Interface edits in a minibinder against a Stomatobaculum DUF4259 protein

The starting design was a 63-residue minibinder, modelled with its first and third helices against an acidic helix-and-loop surface of the DUF4259 domain-containing protein from Stomatobaculum. All structures and changes in binding described here were predicted by computation, and none was measured.

Target sequence: MACWGFHALESDEGLLLLDRIGEKLAAGKQSLKLADIIALLRSEKLLDPEGAANTEDYDLAVLALSEFYDRMQGEKDLSALKNSRHALAGLEALEAVSADPESLAFLHRRLQEIQDDIDSCERSYATFWLEAADYYDWVSYVDRLVEAIGREKAACSAANA

Starting design: QDSAEDFLRYFERRAERLKDRESPEASEYALEYVKDALENGGDGVDYNEAFRTAMLILKAYRR

Folding the sequences together gives this model.
């Protein structure tokens, strides 16, 4: 796994998800629905299917998609993520990712599973970061992302009420 | 980089969140370790190493 930081989108695997979204869904569109992104990634076997017995292989994908969604709620500037291997060309026109409460609940629950495993370290992803030089930075990042997606889920539910 | 006060406050919040799930003894020992490391090292503490050790303590005494 090639990575250059502790954020999920600072990795080749994380940026692969963004390339796939750009190629298959965005294609110059200004807005996307989170539910459609989740469906795409599941169909590509890049995100855990509904009811999967073993989800640990998808922990990075959950973090990457959650980070992408959160960035689209704030700065919306993806240009800093590009590199020679990941141009993200299909996402250049994208201005918004909208969500439904169920999609955000899925991300939040899966992030909480990753967060909970930090303490038990039974999943391979947490075990990798336990041994990494940036362990505290990574744990702090996971905690902040759980909090951010939780706030966004609450705001989405309130708006639909 | 966080200050020693920010790091301690962060770890205290995390330990409090976990106290119902972890052994009370493990949480107290991990927090004591963090406090001792910060008192002895001040702002020169490697927060990644201190945090890793504290989390290993929590895991070792988890019951």
């Amino acid at each position: 796994m090639a990575c250059w930081g502790f954020h999920a989108l600072e990795s080749d695997e994380g940026l692969l998800l963004l390339d796939r979204i750009g190629e298959k869904l965005a294609a110059g569109k200004q807005s996307l629905k989170l539910a459609d992104i989740i469906a795409l990634l599941r169909s590509e076997k890049l995100l855990d299917p509904e009811g999967a017995a073993n989800t640990e292989d998808y922990d990075l994908a959950v973090l990457a998609l959650s980070e992408f969604y959160d960035r689209m709620q704030g700065e919306k500037d993806l240009s800093a993520l590009k590199n020679s291997r990941h141009a993200l060309a299909g996402l250049e026109a994208l201005e918004a990712v909208s969500a439904d409460p169920e999609s955000l609940a899925f991300l939040h629950r899966r992030l909480q599973e990753i967060q909970d495993d930090i303490d038990s370290c039974e999943r391979s992803y947490a075990t990798f970061w336990l041994e990494a030089a940036d362990y505290y930075d990574w744990v702090s990042y996971v905690d902040r992302l759980v909090e951010a997606i939780g706030r966004e889920k609450a705001a989405c539910s309130a708006a639909n009420a | 980089q966080d200050s020693a006060e920010d790091f301690l406050r962060y770890f205290e919040r995390r330990a409090e969140r976990l106290k119902d799930r972890e052994s009370p003894e493990a949480s107290e020992y991990a927090l004591e370790y963090v406090k001792d490391a910060l008192e002895n090292g001040g702002d020169g503490v490697d927060y990644n190493e201190a945090f890793r050790t504290a989390m290993l303590i929590l895991k070792a005494y988890r019951r």

Binder residues Phe7, Tyr10, Tyr47 and Phe51 gathered around target Tyr136, while Asn48 and Arg52 hydrogen-bonded to the nearby target backbone. Binder Arg14 and Arg21 paired with target aspartates. Throughout, residues numbered above 100 belong to the target and the rest to the binder. Each variant was made from the running best, initially the starting design, and compared with it.

Changing phenylalanine 7 to leucine gave a variant that ranked worse. It had no reliable pose, but the smaller side chain may have covered target Tyr136 less well than the ring had.

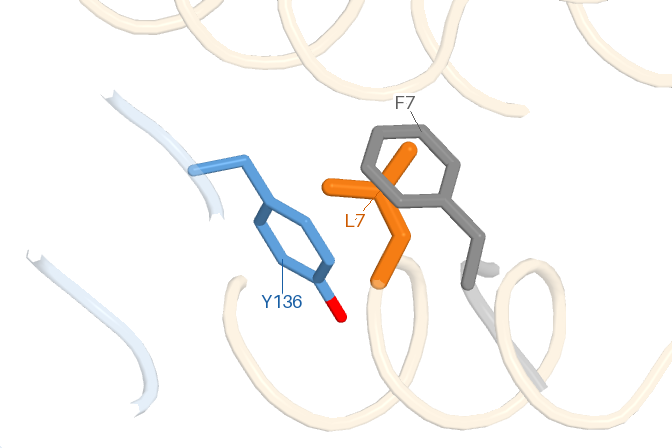
Phenylalanine 7 to leucine beside target Tyr136, with the old side chain gray, the new one orange and the target blue. Each close-up shows one of several predicted models, with close polar atoms joined by dashes; a bond that most other predictions lack is treated as absent in the text.

Tyrosine 10 to leucine with asparagine 48 to arginine scored below the start. Tyr10 had hydrogen-bonded to target Asp143, and Asn48 to the backbone around Tyr136. A long arginine might fit poorly there, but the variant could not be placed with confidence, and either edit could have been responsible.

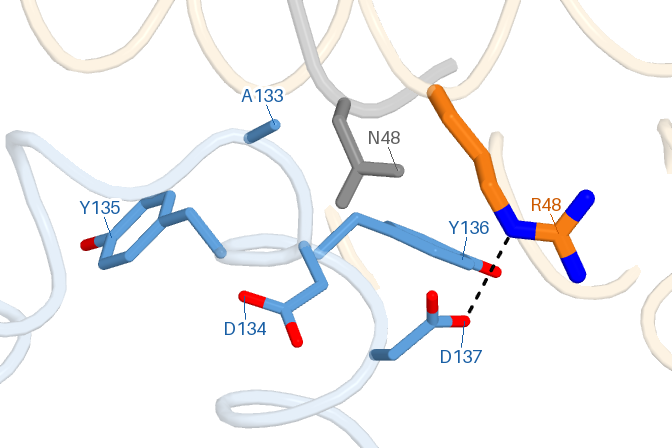
Asparagine 48 to arginine beside target Ala133 through Asp137.

The next variant combined tyrosine 10 to alanine, arginine 14 to lysine, arginine 17 to leucine and tyrosine 47 to leucine, and ranked worse. Both tyrosines had rested against target Tyr136, so lost aromatic packing was a plausible cause, although the new arrangement was uncertain.

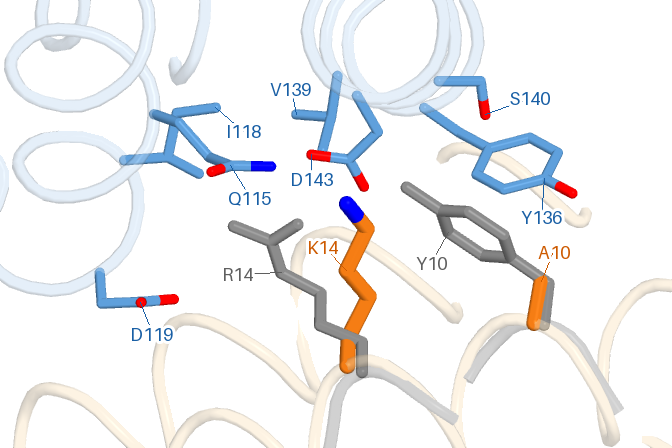
Arginine 14 to lysine and tyrosine 10 to alanine, overlaid on the earlier pose near target Asp119, Tyr136 and Asp143.

Leucine 18 to lysine with lysine 59 to leucine scored above the start and became the running best. In the first helix, Lys18 kept its contact with target Asp119 and added salt bridges to Asp116 and Asp119. In the third, Leu59 touched Ser120 as well as Cys121. Either charge pairing or broader packing could have helped.

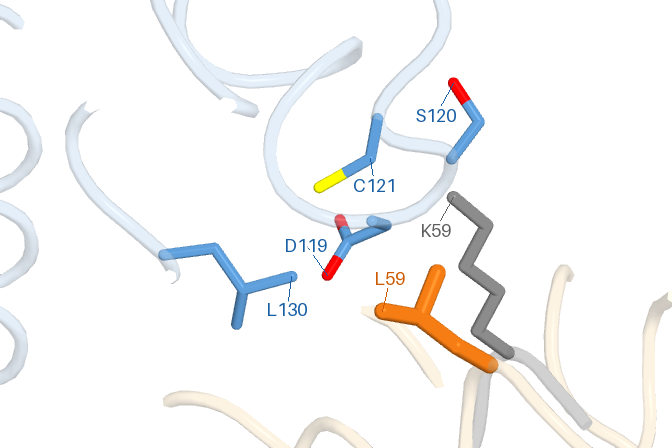
Lysine 59 to leucine near target Ser120, Cys121 and Leu130.

Together, aspartate 6 to glutamate, lysine 18 to methionine, arginine 52 to asparagine and leucine 59 to phenylalanine ranked worse. They removed the charge facing target Asp116 and Asp119 and shortened the side chain that reached the Leu130 and Ala132 backbone. No dependable pose showed what mattered.

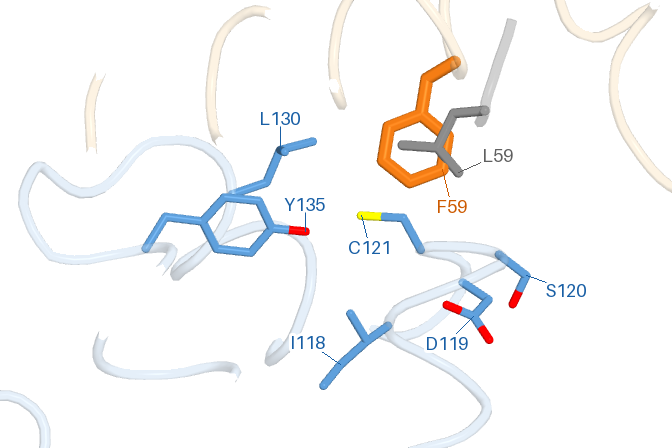
Leucine 59 to phenylalanine near target Ser120, Cys121 and Leu130.

A variant carrying arginine 14 to threonine, arginine 17 to threonine, glutamate 22 to lysine and arginine 52 to tyrosine scored far below the running best. Its placement was unresolved. Losing the arginines' salt bridges and backbone hydrogen bonds may have outweighed any relief of repulsion between binder Glu22 and target Asp119.

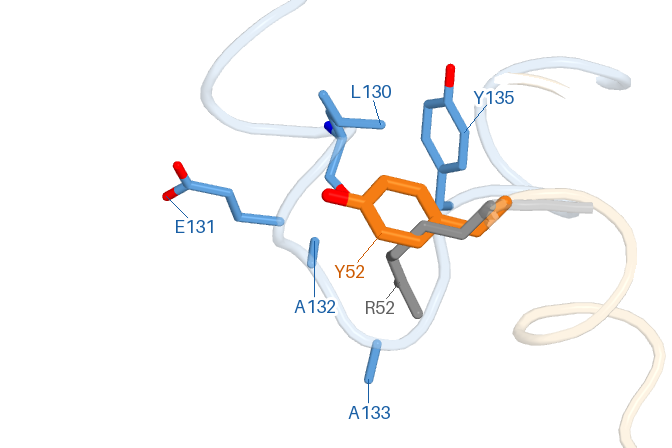
Arginine 52 to tyrosine, overlaid on the earlier pose near target Leu130, Ala132 and Tyr135.

Arginine 13 to lysine with leucine 56 to lysine ranked about level and was not kept. Position 13 had no steady partner, while Lys56 stayed against target Leu130 and gained a salt bridge to Glu131. Packing lost by binder Tyr10 and Arg14 may have offset that gain.

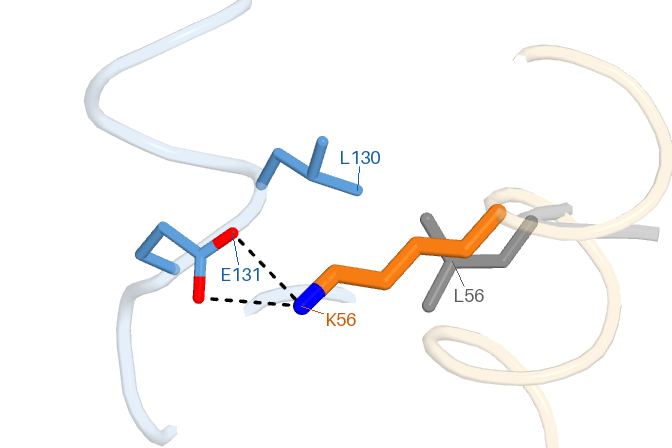
Leucine 56 to lysine beside target Leu130 and Glu131.

Pairing arginine 52 to threonine with arginine 62 to lysine made the design rank far worse. Both arginines had donated hydrogen bonds to the target backbone, Arg62 at Asp119, and their replacements could not be reliably located.

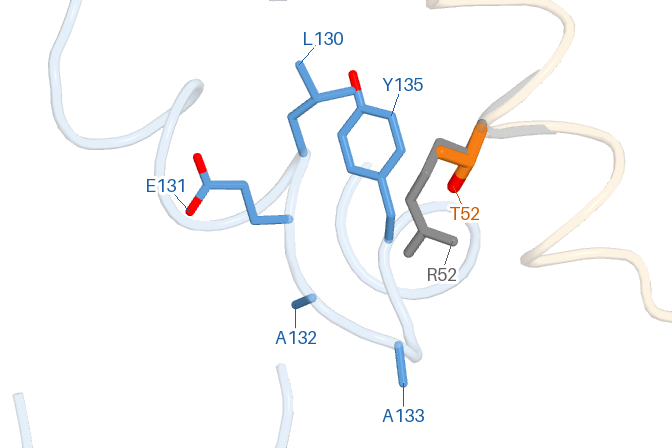
Arginine 52 to threonine near target Leu130, Ala132 and Tyr135.

Arginine 52 to threonine alone also scored far below the running best, with no trustworthy pose. Threonine lacks arginine's reach, suggesting that this version of the binder relied on Arg52's backbone hydrogen bonds or its packing against target Tyr135.

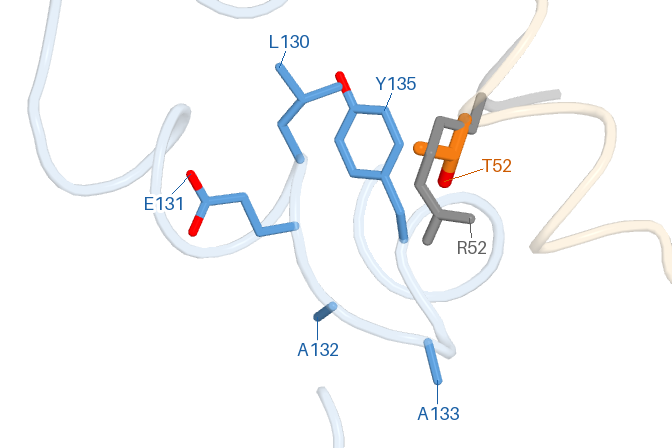
Arginine 52 to threonine beside target Leu130 through Ala133 and Tyr135.

Leucine 59 to arginine ranked worse. Leucine had lain against target Ser120 and Cys121, a patch that may prefer an uncharged partner, though the variant's geometry was too uncertain to confirm this.

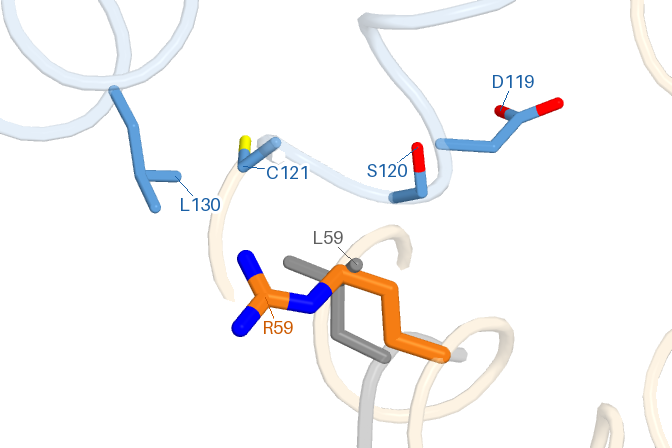
Leucine 59 to arginine near target Ser120, Cys121 and Leu130.

With tyrosine 10 to phenylalanine, arginine 13 to lysine, lysine 18 to methionine and arginine 21 to lysine, the design ranked better, and all four edits were carried forward. Phe10 gave up the hydrogen bond to target Asp143 but packed more widely, now including Val139. Met18 still touched Asp119, while the salt bridges from binder positions 17, 18 and 21 disappeared. Nonpolar packing may have been worth more than those charge pairs, but no edit was isolated.

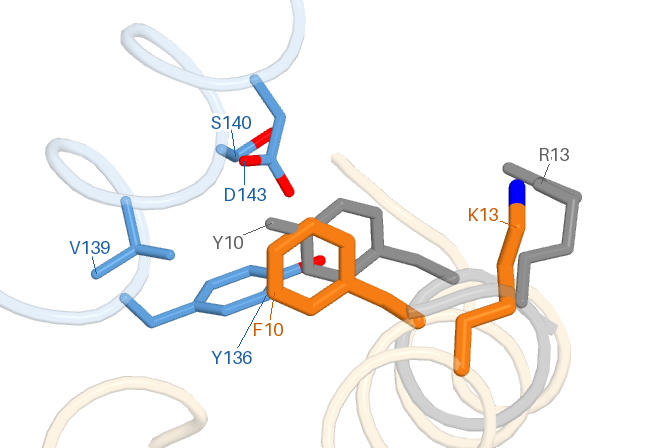
Tyrosine 10 to phenylalanine and arginine 13 to lysine, with target Tyr136, Val139, Ser140 and Asp143.

Aspartate 2 to proline scored above the running best and was kept. This loop position lost its hydrogen bond to target Tyr136 but stayed against the ring. Proline may have helped by offering a rigid, nonpolar surface and removing a negative charge near an acidic target.

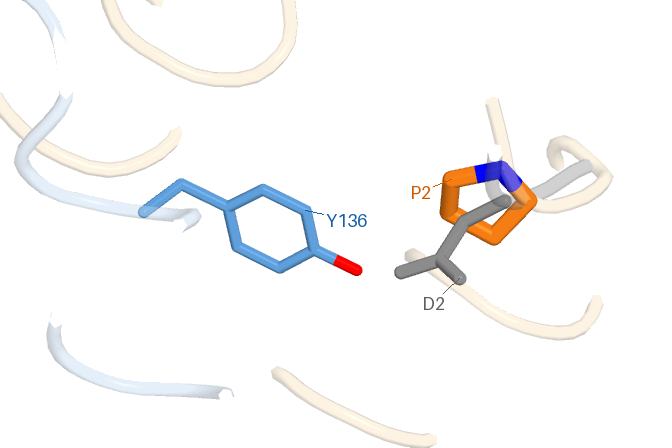
Aspartate 2 to proline beside target Tyr136.

Tried alone, leucine 56 to lysine ranked better and joined the running best. Lysine's hydrocarbon stem can pack while its tip pairs with an acid, and here it kept contact with target Leu130 and bridged to Glu131. Unlike in the earlier variant with this edit, no packing was lost elsewhere, which may explain the difference.

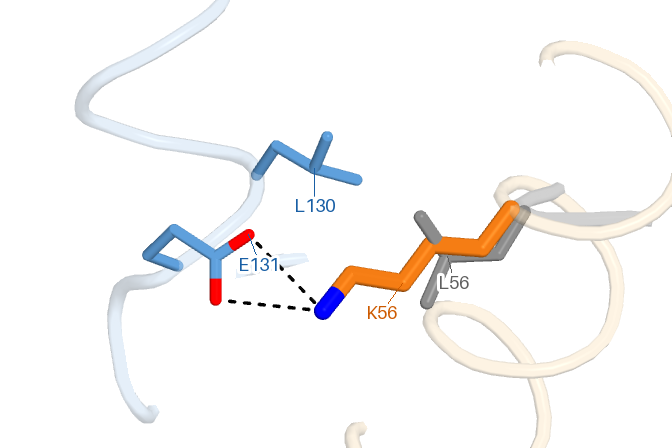
Leucine 56 to lysine with target Leu130 and Glu131.

Arginine 14 to glutamine, arginine 52 to threonine, lysine 56 to leucine and tyrosine 61 to phenylalanine left the ranking about unchanged and were not adopted. Gln14 hydrogen-bonded to target Asp119 in place of the salt bridges, Thr52 only grazed the target, and Leu56 lost the link to Glu131. New salt bridges from binder Lys13 to Asp143 and Glu147 may have compensated.

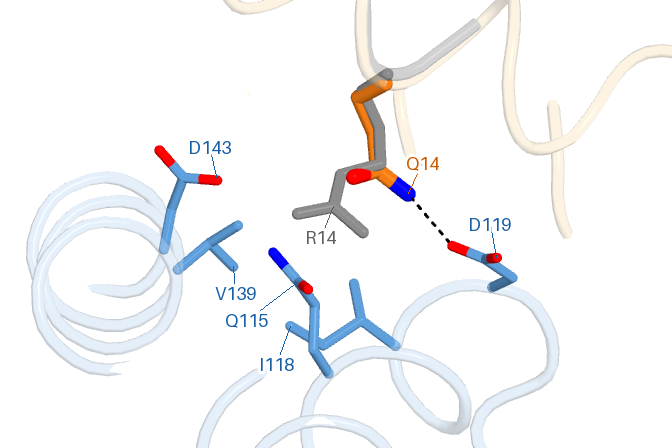
Arginine 14 to glutamine near target Asp119 and Asp143.

Leucine 59 to tyrosine scored on a par with the running best, so leucine stayed. The ring kept contact with target Cys121 and Leu130, left Ser120, and hydrogen-bonded to Tyr135 and the Ile118 backbone. Those bonds may only have repaid the cost of taking the hydroxyl out of water.

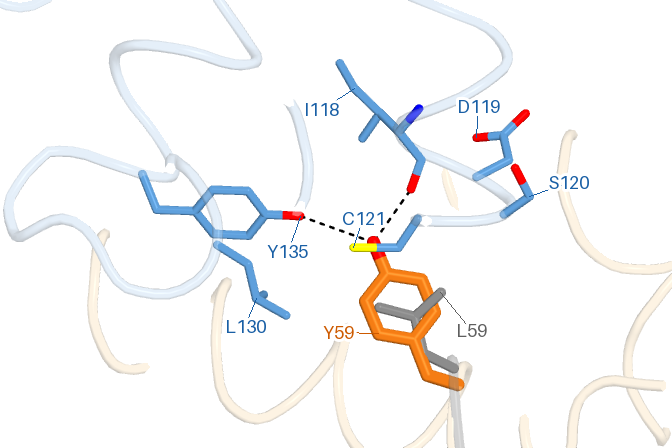
Leucine 59 to tyrosine among target Ile118, Cys121, Leu130 and Tyr135.

Alanine 15 to lysine with tyrosine 47 to histidine ranked far worse. Position 15 made no steady contact before or after. His47 lost tyrosine's hold on target Tyr136, binder Phe10 also left that ring, and Arg14 parted from Asp143. Disruption of the aromatic cluster seemed the likely cause, though the edits were not separated.

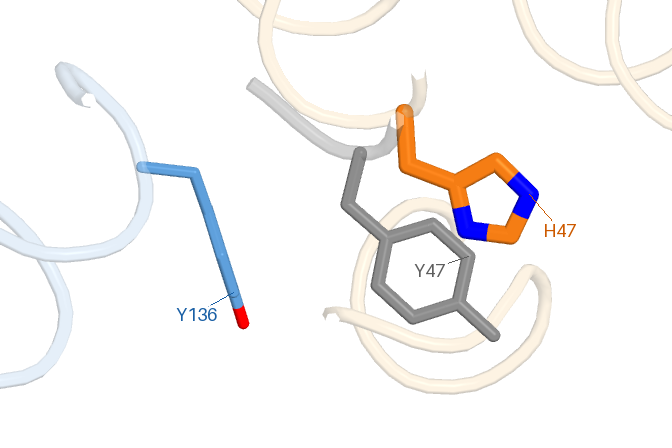
Tyrosine 47 to histidine beside target Tyr136.

Arginine 52 to threonine, retried alone, ranked about the same and was not kept. Thr52 gave up the backbone hydrogen bonds and only brushed target Leu130 and Tyr135. These contacts did not explain why the edit was now tolerated, but the intervening edits may have made the interface less dependent on Arg52.

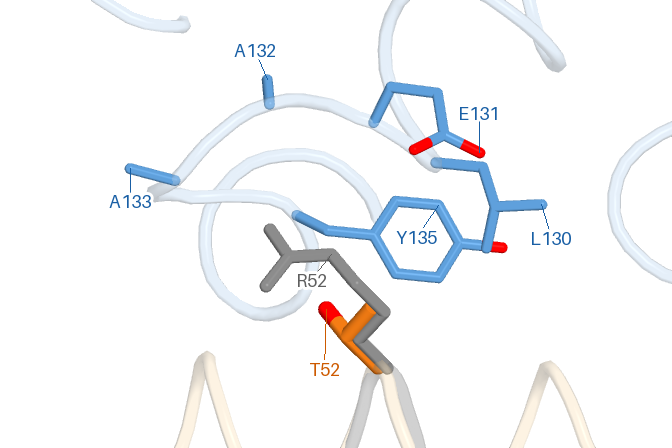
Arginine 52 to threonine with target Leu130, Ala132 and Tyr135.

The best design overall ranked far better than the start and had a confidently predicted interface. It carried aspartate 2 to proline, tyrosine 10 to phenylalanine, arginine 13 to lysine, leucine 18 to methionine, arginine 21 to lysine, leucine 56 to lysine and lysine 59 to leucine.

Final design: QPSAEDFLRFFEKRAERMKDKESPEASEYALEYVKDALENGGDGVDYNEAFRTAMKILLAYRR

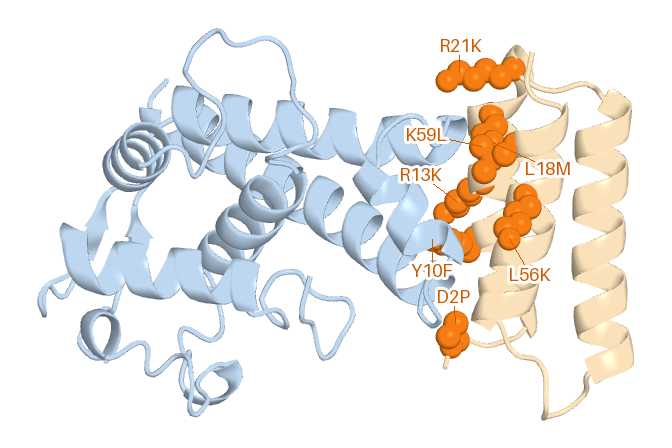
The final complex, with the target pale blue, the binder pale orange and side chains that differ from the start as orange spheres.

The predictions favored a binder that surrounded target Tyr136 with aromatic side chains at positions 7, 10, 47 and 51, joined by proline at 2. Asn48 supplied backbone hydrogen bonds beside this cluster, although it was never edited alone. Around that core, the favored design paired Arg14 and Arg17 with target aspartates and Lys56 with Glu131, and placed Met55 against Tyr135. Leucine or tyrosine suited position 59, near target Cys121 and Leu130. Arg52 mattered greatly in an earlier design but was replaceable later. The predictions argued against shrinking the aromatic side chains around Tyr136 or putting arginine at 59, and extra hydrogen bonds or salt bridges did not by themselves ensure better predicted binding.